Biochemist: The target is the ribosomal processing cysteine protease Prp from Eubacteriales.

Target sequence: MIRVTIMQDSLGEPVGFVTEGHAEYAEAGRDIICAAVSVLVLNAVNSVEQFTEDGFQAEQEQESGKIRFHFTEEPSVSGRLLIRSMILGLEQIQEEYGTDYLRLQFEEV

Starting binder: GGGSAGLLILLKLFAAAAAADGNEEIAEEFLDLIEEFLENDDDDDDIEEIEEPFAELAAEYAAIQRRRFDEVNRRRLERRRRRRRRRRRS

Predicted structure:
């Protein structure tokens, strides 16, 4: 199971996320759910960097593949939209494959 | 779950991601797999024949995105170090 925790502000807007775990849908290196989650997450972070001026920190742990991301200042409309677009894609995967492989959680910070 | 409908959703996500990233050749490869999928989705054996090349292409594209993430993050840390040095001169 992959767990994606979305951190929200008091207005319900996403301000960061953490991904962790493995889907275990198939063998490592052949797991299309793991690959899909990775691509959605990496594309979102790369798009925030390329298309916005928003401040953020992001890291990936090499052994676990865990990714952490958070805005370091108030995110722009575009930055929020890019993260919301990532969440939409993740929700579609969770809906189609079930929570045995991918589970989204939302936490207020 | 995750039968033929799930595979199509993933294929579409990858094609869209590659196209948005400007990787038109990789996006076309995912679109070719979508076309094959839509022609032959009546059998579990047909699904397996799409899923195997999809898994290979997906892993290749994810590796490209991971390398880009690492390079972008490295450049971002270097820019922050340069900005901190300029502010400290005051």
């Amino acid at each position: 199971m992959i767990r994606v925790t979305i951190m929200q502000d008091s207005l319900g807007e996403p301000v960061g996320f953490v991904t962790e775990g493995h889907a275990e849908y198939a063998e490592a290196g052949r797991d299309i759910i793991c690959a899909a989650v990775s691509v959605l997450v990496l594309n979102a972070v790369n798009s925030v960097e390329q298309f916005t001026e928003d401040g953020f920190q992001a890291e990936q742990e090499q052994e676990s593949g865990k990714i952490r991301f958070h805005f370091t200042e108030e995110p722009s409309v575009s930055g929020r939209l890019l993260i919301r677009s990532m969440i939409l894609g993740l929700e579609q995967i969770q809906e189609e494959y079930g929570t045995d492989y991918l589970r989204l959680q939302f936490e207020e910070v | 779950g995750g039968g033929s409908a799930g595979l199509l959703i993933l294929l579409k996500l990858f094609a869209a991601a590659a196209a948005a990233d400007g990787n038109e050749e990789i996006a076309e490869e995912f679109l070719d797999l979508i076309e094959e999928f839509l022609e032959n989705d009546d059998d579990d054996d047909d699904i397996e024949e799409i899923e195997e090349p999809f898994a290979e292409l997906a892993a290749e594209y994810a590796a490209i995105q991971r390398r880009r993430f690492d390079e972008v993050n490295r450049r971002r840390l270097e820019r922050r170090r340069r900005r901190r040095r300029r502010r400290r001169r005051s």

Structural biologist: All structures and binding effects here are inferred by computation, not measured.

Biochemist: The first trial changes Arg76→Gln in the binder's third helix. What happens?

Structural biologist: The change is predicted to be neutral. Arginine rests against target Phe56 and hydrogen-bonds to its backbone. The shorter glutamine keeps only the side-on contact, so that bond seems dispensable here. The starting design remains the reference.

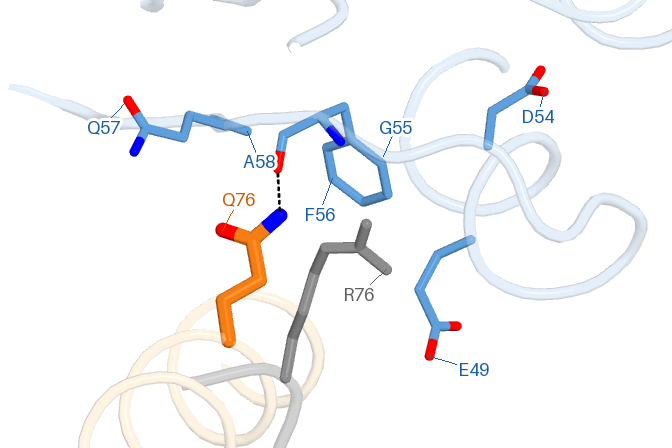
Arg76→Gln near target Glu49 and Phe56, with the old side chain gray, the new one orange and target residues blue. Throughout, dashed lines are the polar contacts of just the one model drawn; the description keeps to bonds found in a majority of the models.

Biochemist: What about Ala5→Arg in the first helix, with Asn73→Leu?

Structural biologist: The pair is predicted to improve binding and becomes the reference. Ala5 only grazes target Glu96, whereas arginine reaches it with a salt bridge. Leu73 trades a hydrogen bond to target Ala58's backbone for packing against Ala58 and Glu59. Binder Gln65 and Phe69 also gain backbone hydrogen bonds with target Asn46. Either change could be responsible.

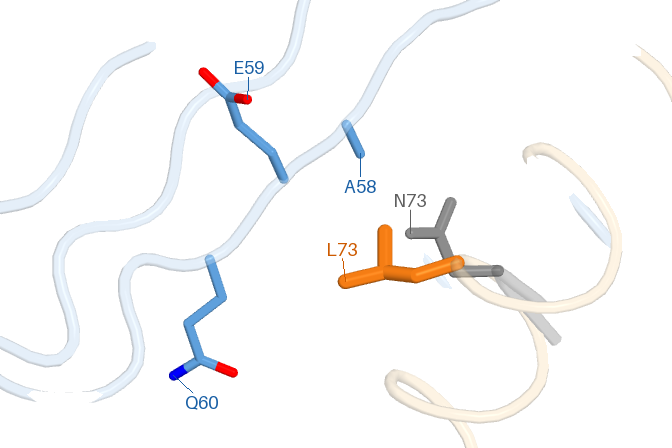
Asn73→Leu beside target Ala58, Glu59 and Gln60.

Biochemist: And Leu73→Met with Arg76→Phe?

Structural biologist: Together they are predicted to be deleterious, so neither stays. Methionine keeps target Ala58 but loses Glu59. Phenylalanine still meets target Phe56, but cannot make the backbone hydrogen bond or the salt bridge to target Glu49 that Arg76 has in this reference. The new bonds to target Asn46 disappear too.

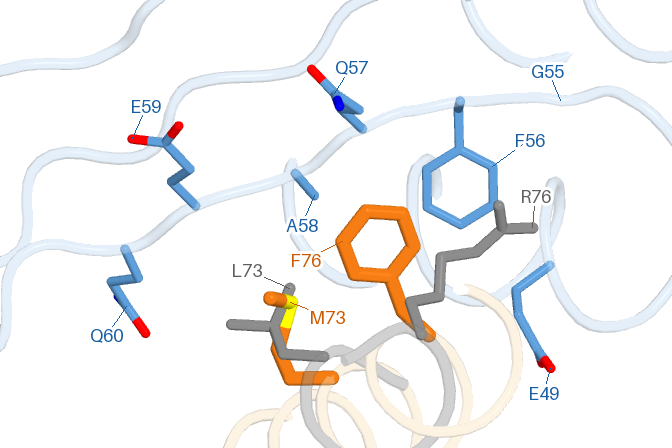
Leu73→Met and Arg76→Phe near target Glu49, Phe56, Ala58 and Glu59.

Biochemist: How do Gly6→Leu, Ile9→Met and Arg76→Tyr fare?

Structural biologist: They are predicted to impair binding severely and are dropped. Gly6 makes backbone hydrogen bonds with target Glu96 and Tyr97. Leucine replaces these with side-chain contacts, perhaps holding the helices apart, and binder Arg5 loses its salt bridge. Residue 9 shifts from target Glu96 to Gln92, while Tyr76 gives up arginine's polar bonds and scarcely reaches target Phe56. The blame cannot be divided.

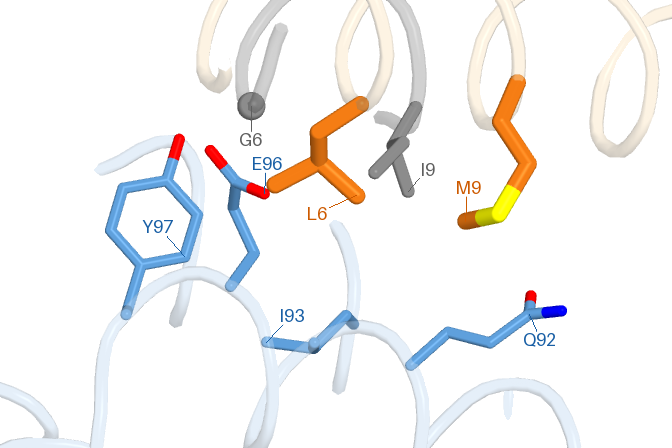
Gly6→Leu and Ile9→Met facing target Gln92, Ile93, Glu96 and Tyr97.

Biochemist: Staying in the first helix, what of Leu10→Tyr with Phe14→Val?

Structural biologist: These are predicted to be strongly deleterious, and the reference stands. Leu10 sits among target Ile32, Ile93 and Tyr97, and Phe14 covers target Ala35, Ala36 and Val39. The variant has no reliable modelled placement, so its contacts are unknown. Enlarging one side chain while shrinking the other may spoil this hydrophobic fit.

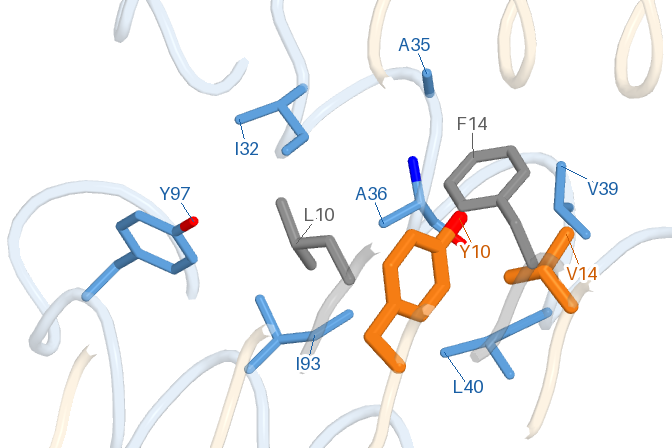
Leu10→Tyr and Phe14→Val by target Ile32, Ala36, Val39, Ile93 and Tyr97.

Biochemist: Suppose Leu10→Glu comes with Glu51→Arg in the third helix?

Structural biologist: That is predicted to impair binding and is discarded. Glu10 hydrogen-bonds to target Tyr97 but loses Ile93, and a charge is probably costly in such nonpolar surroundings. Binder Gly6 and Leu7 lose their backbone bonds with Tyr97. Arg51 also abandons glutamate's hydrogen bond to target Tyr25 and its contact with Ile32.

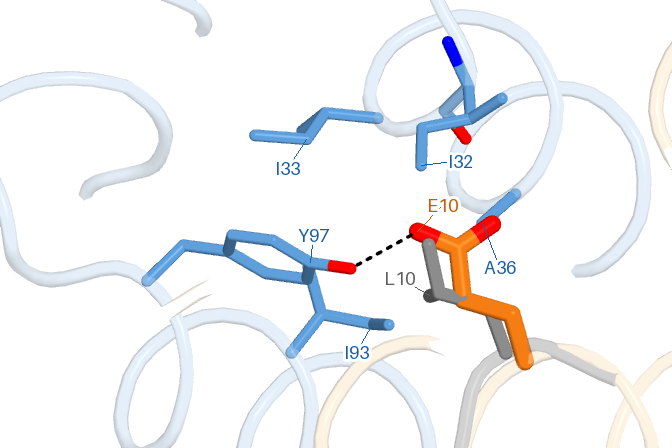
Leu10→Glu among target Ile32, Ile93 and Tyr97.

Biochemist: And Leu10→Tyr alone?

Structural biologist: It is predicted to be highly deleterious even by itself, so leucine stays. Tyrosine touches target Ile93 and Tyr97 but loses Ile32, and the backbone bonds from binder Gly6 and Leu7 to Tyr97 vanish again. The site appears to suit a compact, nonpolar side chain. Val14's own effect remains unknown.

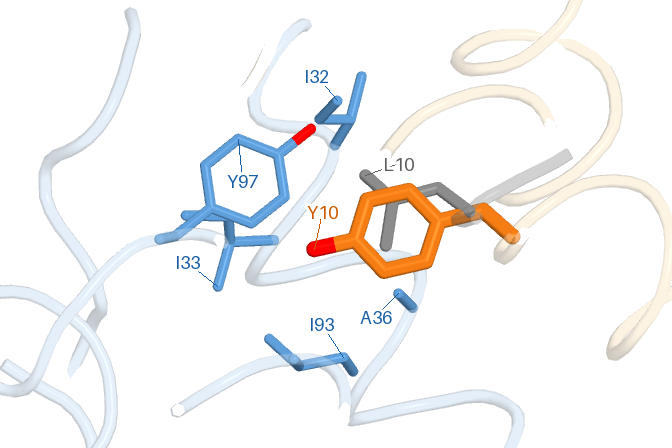
Leu10→Tyr among target Ile32, Ile93 and Tyr97.

Biochemist: What follows from Leu13→Asp, Ala17→Thr and Phe69→Asp?

Structural biologist: The set is predicted to impair binding greatly and is rejected. In the reference, Leu13 meets target Ile93, Ala17 skims target Val39 and Asn43, and Phe69 lies against target Leu42, Val45, Gln60 and Ile67. No trustworthy arrangement emerges for the variant, plausibly because aspartates put charges against hydrophobic surfaces on both binding helices.

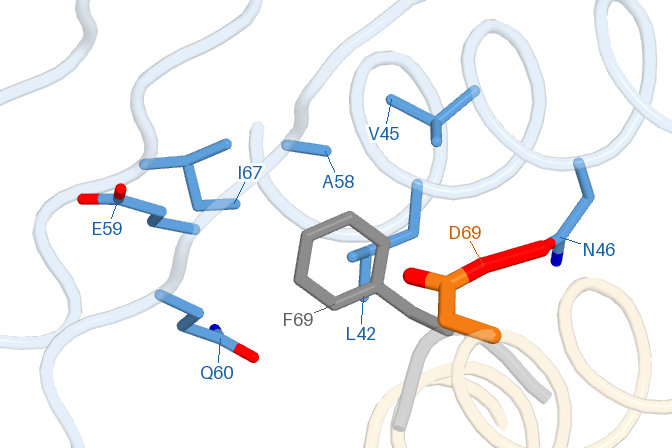
Phe69→Asp near target Leu42, Val45, Gln60 and Ile67.

Biochemist: How about Gln65→Met with Leu73→Asn?

Structural biologist: This third-helix pair is predicted to be deleterious and is not kept. Methionine touches target Leu42 and Asn43, but loses glutamine's hydrogen bonds with Asn46. Asn73 recovers its bond to target Ala58 at the expense of leucine's packing, and binder Phe69 loses target Ile67. Either substitution may account for the setback.

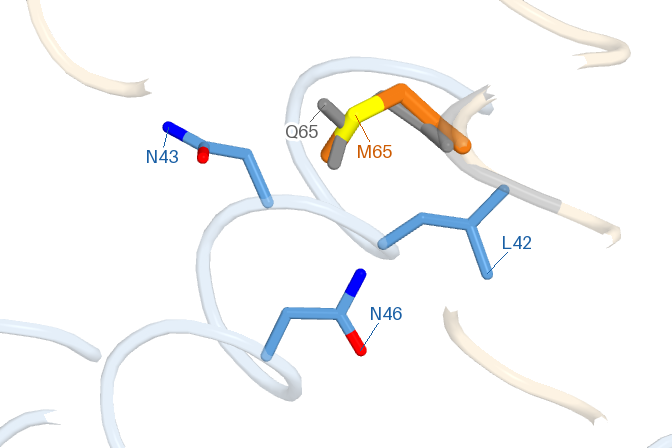
Gln65→Met beside target Leu42, Asn43 and Asn46.

Biochemist: What does Ala62→Val do, in the same helix?

Structural biologist: It is predicted to be beneficial and joins the reference. Alanine hardly reaches target Val39 and Leu42, whereas valine settles against target Ala35 and Ser38. Its extra methyl groups probably fill spare room along that target helix.

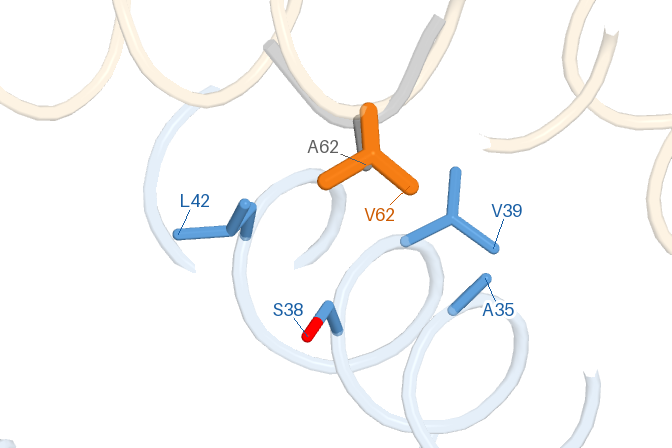
Ala62→Val facing target Ala35, Ser38, Val39 and Leu42.

Biochemist: And Asp21→Ala in the first helix?

Structural biologist: That is predicted to be neutral and is not adopted. Aspartate has no persistent partner, and alanine merely brushes target Asn43. Salt bridges appear from binder Glu56 to target Arg30 and from binder Arg79 to target Glu49, without evident benefit.

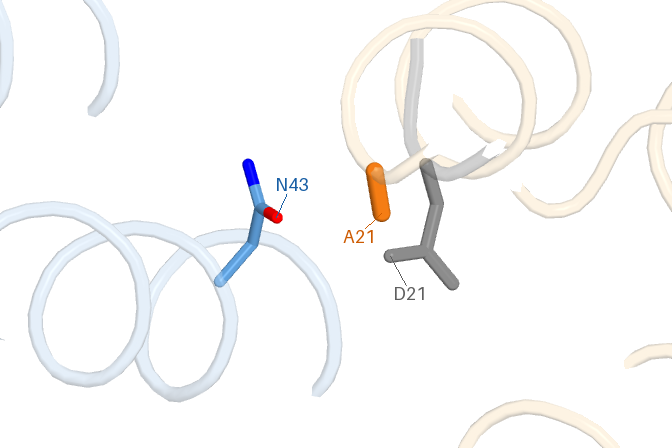
Asp21→Ala near target Asn43.

Biochemist: What about Phe54→Tyr, Tyr61→Ile and Phe69→Ile along the third helix?

Structural biologist: They are predicted to be very deleterious, leaving the reference unchanged. Residue 54 still meets target Ile32, but Ile61 nearly loses the contact tyrosine makes with target Val39. Ile69 keeps target Leu42 and Val45 while losing Gln60, Ile67 and the backbone bond with Asn46. Isoleucine probably lacks the rings' reach, though no change is tested separately.

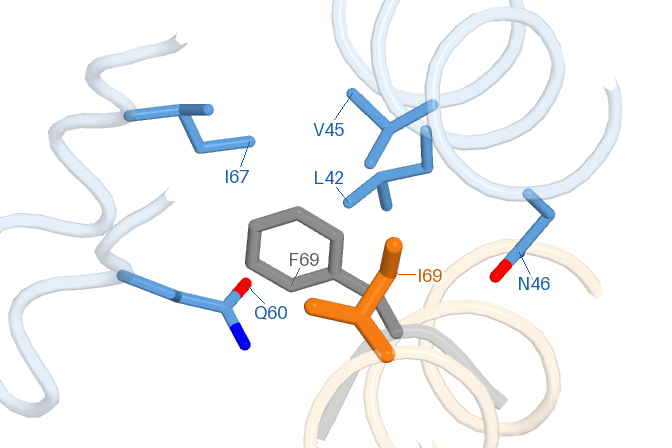
Phe69→Ile near target Leu42, Val45, Asn46, Gln60 and Ile67.

Biochemist: And Glu51→Gln with Glu52→Gln?

Structural biologist: These are predicted to be neutral, and both glutamates stay. Gln51 lets go of target Tyr25 and Ile32, and uncharged Gln52 loses a salt bridge to target Arg30. Those contacts, early in the third helix, apparently contribute little.

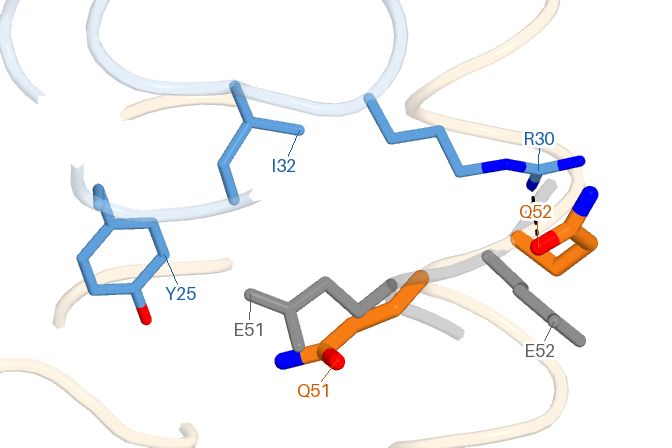
Glu51→Gln and Glu52→Gln near target Tyr25, Arg30 and Ile32.

Biochemist: How does Leu7→Asn with Val72→Thr turn out?

Structural biologist: The pair is predicted to impair binding sharply and is set aside. Yet residue 7 keeps its backbone bond with target Tyr97, and residue 72 still touches target Glu49 and Phe56. Binder Glu51 loses its contacts, but that is tolerated in the previous trial. Both changes add polarity, though the contacts do not explain the result.

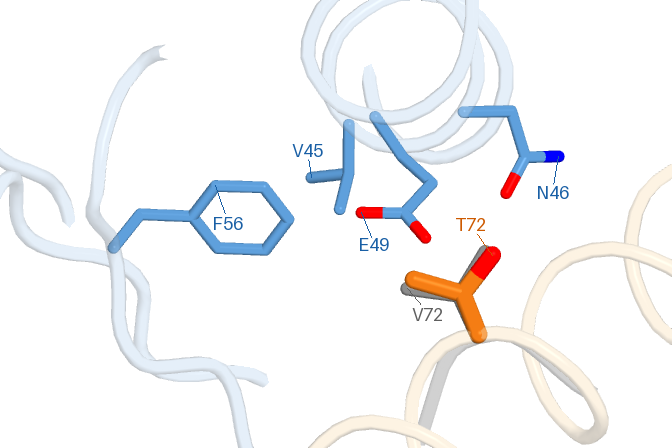
Val72→Thr beside target Val45, Asn46, Glu49 and Phe56.

Biochemist: What of Arg86→Pro, late in the third helix?

Structural biologist: It is predicted to be neutral and is not retained. Proline tends to break helices, but neither residue engages the target, which may be why it is tolerated. Binder Leu13 gains contact with target Leu40, to no clear effect.

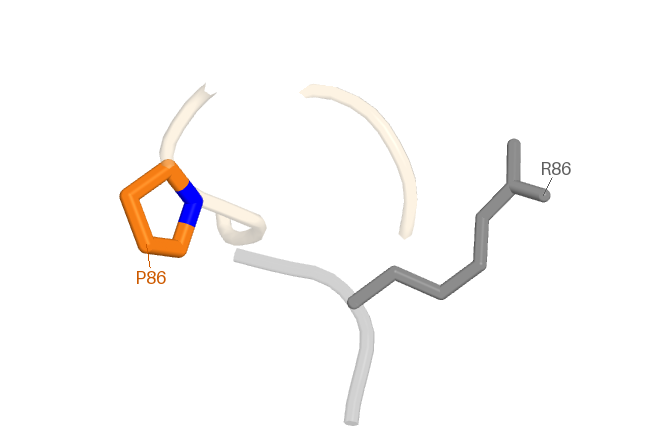
Arg86→Pro, with the old binder overlaid on the new pose and no target residue close enough to show.

Biochemist: And Glu51→Arg, Phe69→Ile and Arg76→Glu together?

Structural biologist: They are predicted to be deleterious, so none is carried forward. Arg51 keeps a hydrogen bond to target Tyr25 but loses Ile32. Ile69 again misses target Gln60 and Ile67, and both it and binder Gln65 lose their bonds with target Asn46. Glu76 replaces the salt bridge to target Glu49 with a like charge, which probably repels.

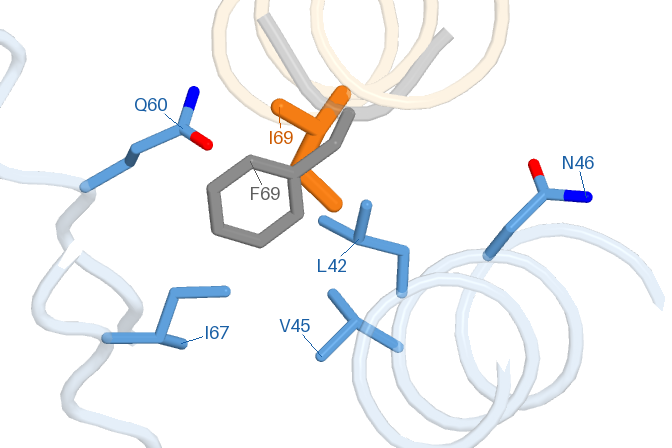
Phe69→Ile by target Leu42, Val45, Asn46, Gln60 and Ile67.

Biochemist: What happens with Arg5→Lys?

Structural biologist: The swap is predicted to be neutral, and arginine stays. Lysine lies against target Glu96 without forming the salt bridge, suggesting that a long, positive side chain nearby is sufficient.

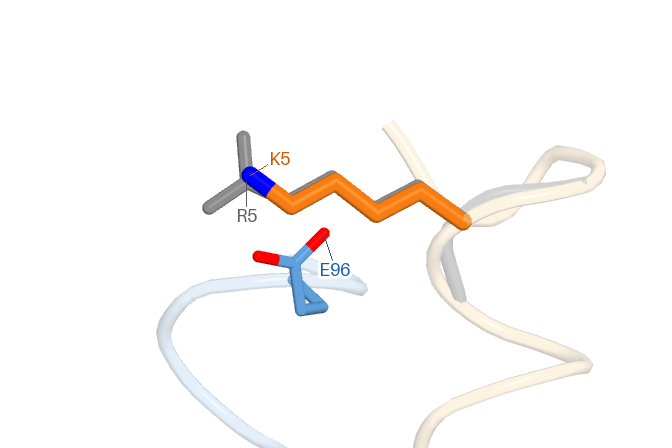
Arg5→Lys beside target Glu96.

Biochemist: And Ile9→Leu, Ala17→Val and Ser90→Gln?

Structural biologist: These are predicted to improve binding and form the new reference. Leu9 keeps target Glu96 and adds Gln92. Val17 rests against target Asn43, where alanine only skims Val39. Residue 90, at the binder's tip, makes no lasting contact either way. Binder Gln65 gains a hydrogen bond to target Asn43 and Arg79 a salt bridge to target Glu49, while Leu7 and Glu51 lose hydrogen bonds. Fuller first-helix packing is a plausible cause, but no change is isolated.

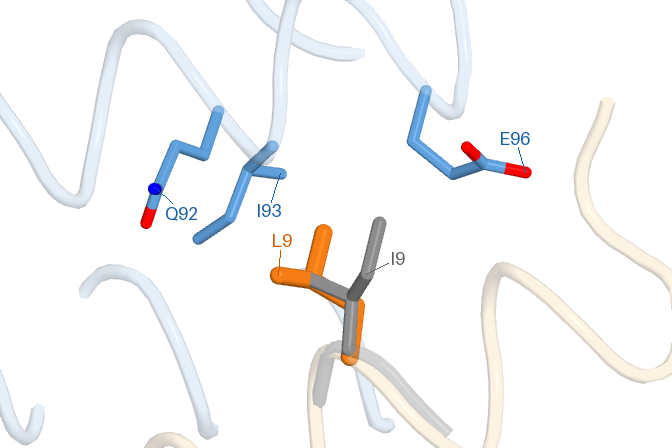
Ile9→Leu beside target Gln92, Ile93 and Glu96.

Biochemist: Which design is best overall?

Structural biologist: That one, carrying Arg5, Leu9, Val17, Val62, Leu73 and Gln90. It is predicted to bind far better than the start, with a confidently modelled interface.

Its sequence is: GGGSRGLLLLLKLFAAVAAADGNEEIAEEFLDLIEEFLENDDDDDDIEEIEEPFAELAAEYVAIQRRRFDEVLRRRLERRRRRRRRRRRQ

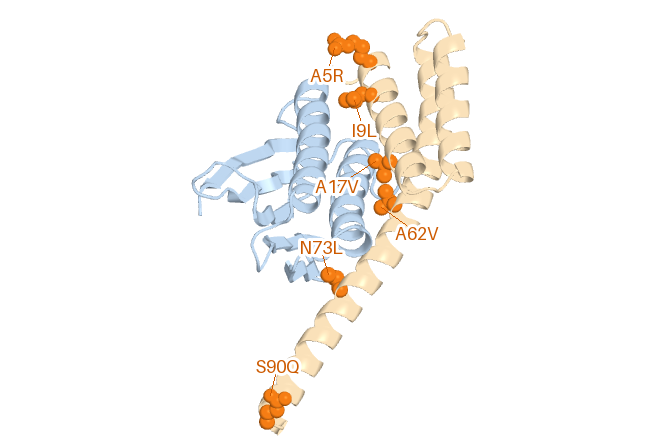
The whole final complex, target pale blue and binder pale orange, with side chains that differ from the start as orange spheres.

Biochemist: So what does this target want from a binder?

Structural biologist: The predictions favor two helices with closely fitting nonpolar faces. On the binder's first helix, that means Leu10 among target Ile32, Ile93 and Tyr97, flanked by Leu13 and Phe14, with Gly6 allowing close approach. On the third, they favor aromatic Tyr61 against target Val39, Val62 against Ala35 and Ser38, and Phe69 spanning Leu42, Val45 and Ile67. Binder Gln65 supplies hydrogen bonds to target Asn43 and Asn46, and positive side chains at 5 and 76 complement target Glu96 and Glu49, although glutamine at 76 is tolerated in the starting design.

The predictions argue against tyrosine at 10. From combined changes, and so less certainly, they also disfavor charges at 10, 13 or 69, smaller replacements for the rings at 14, 61 and 69, bulk at 6, aromatic or acidic residues at 76, and polar residues at 7 and 72 together. Modest nonpolar growth into spare room, as at 62, is the clearest predicted gain.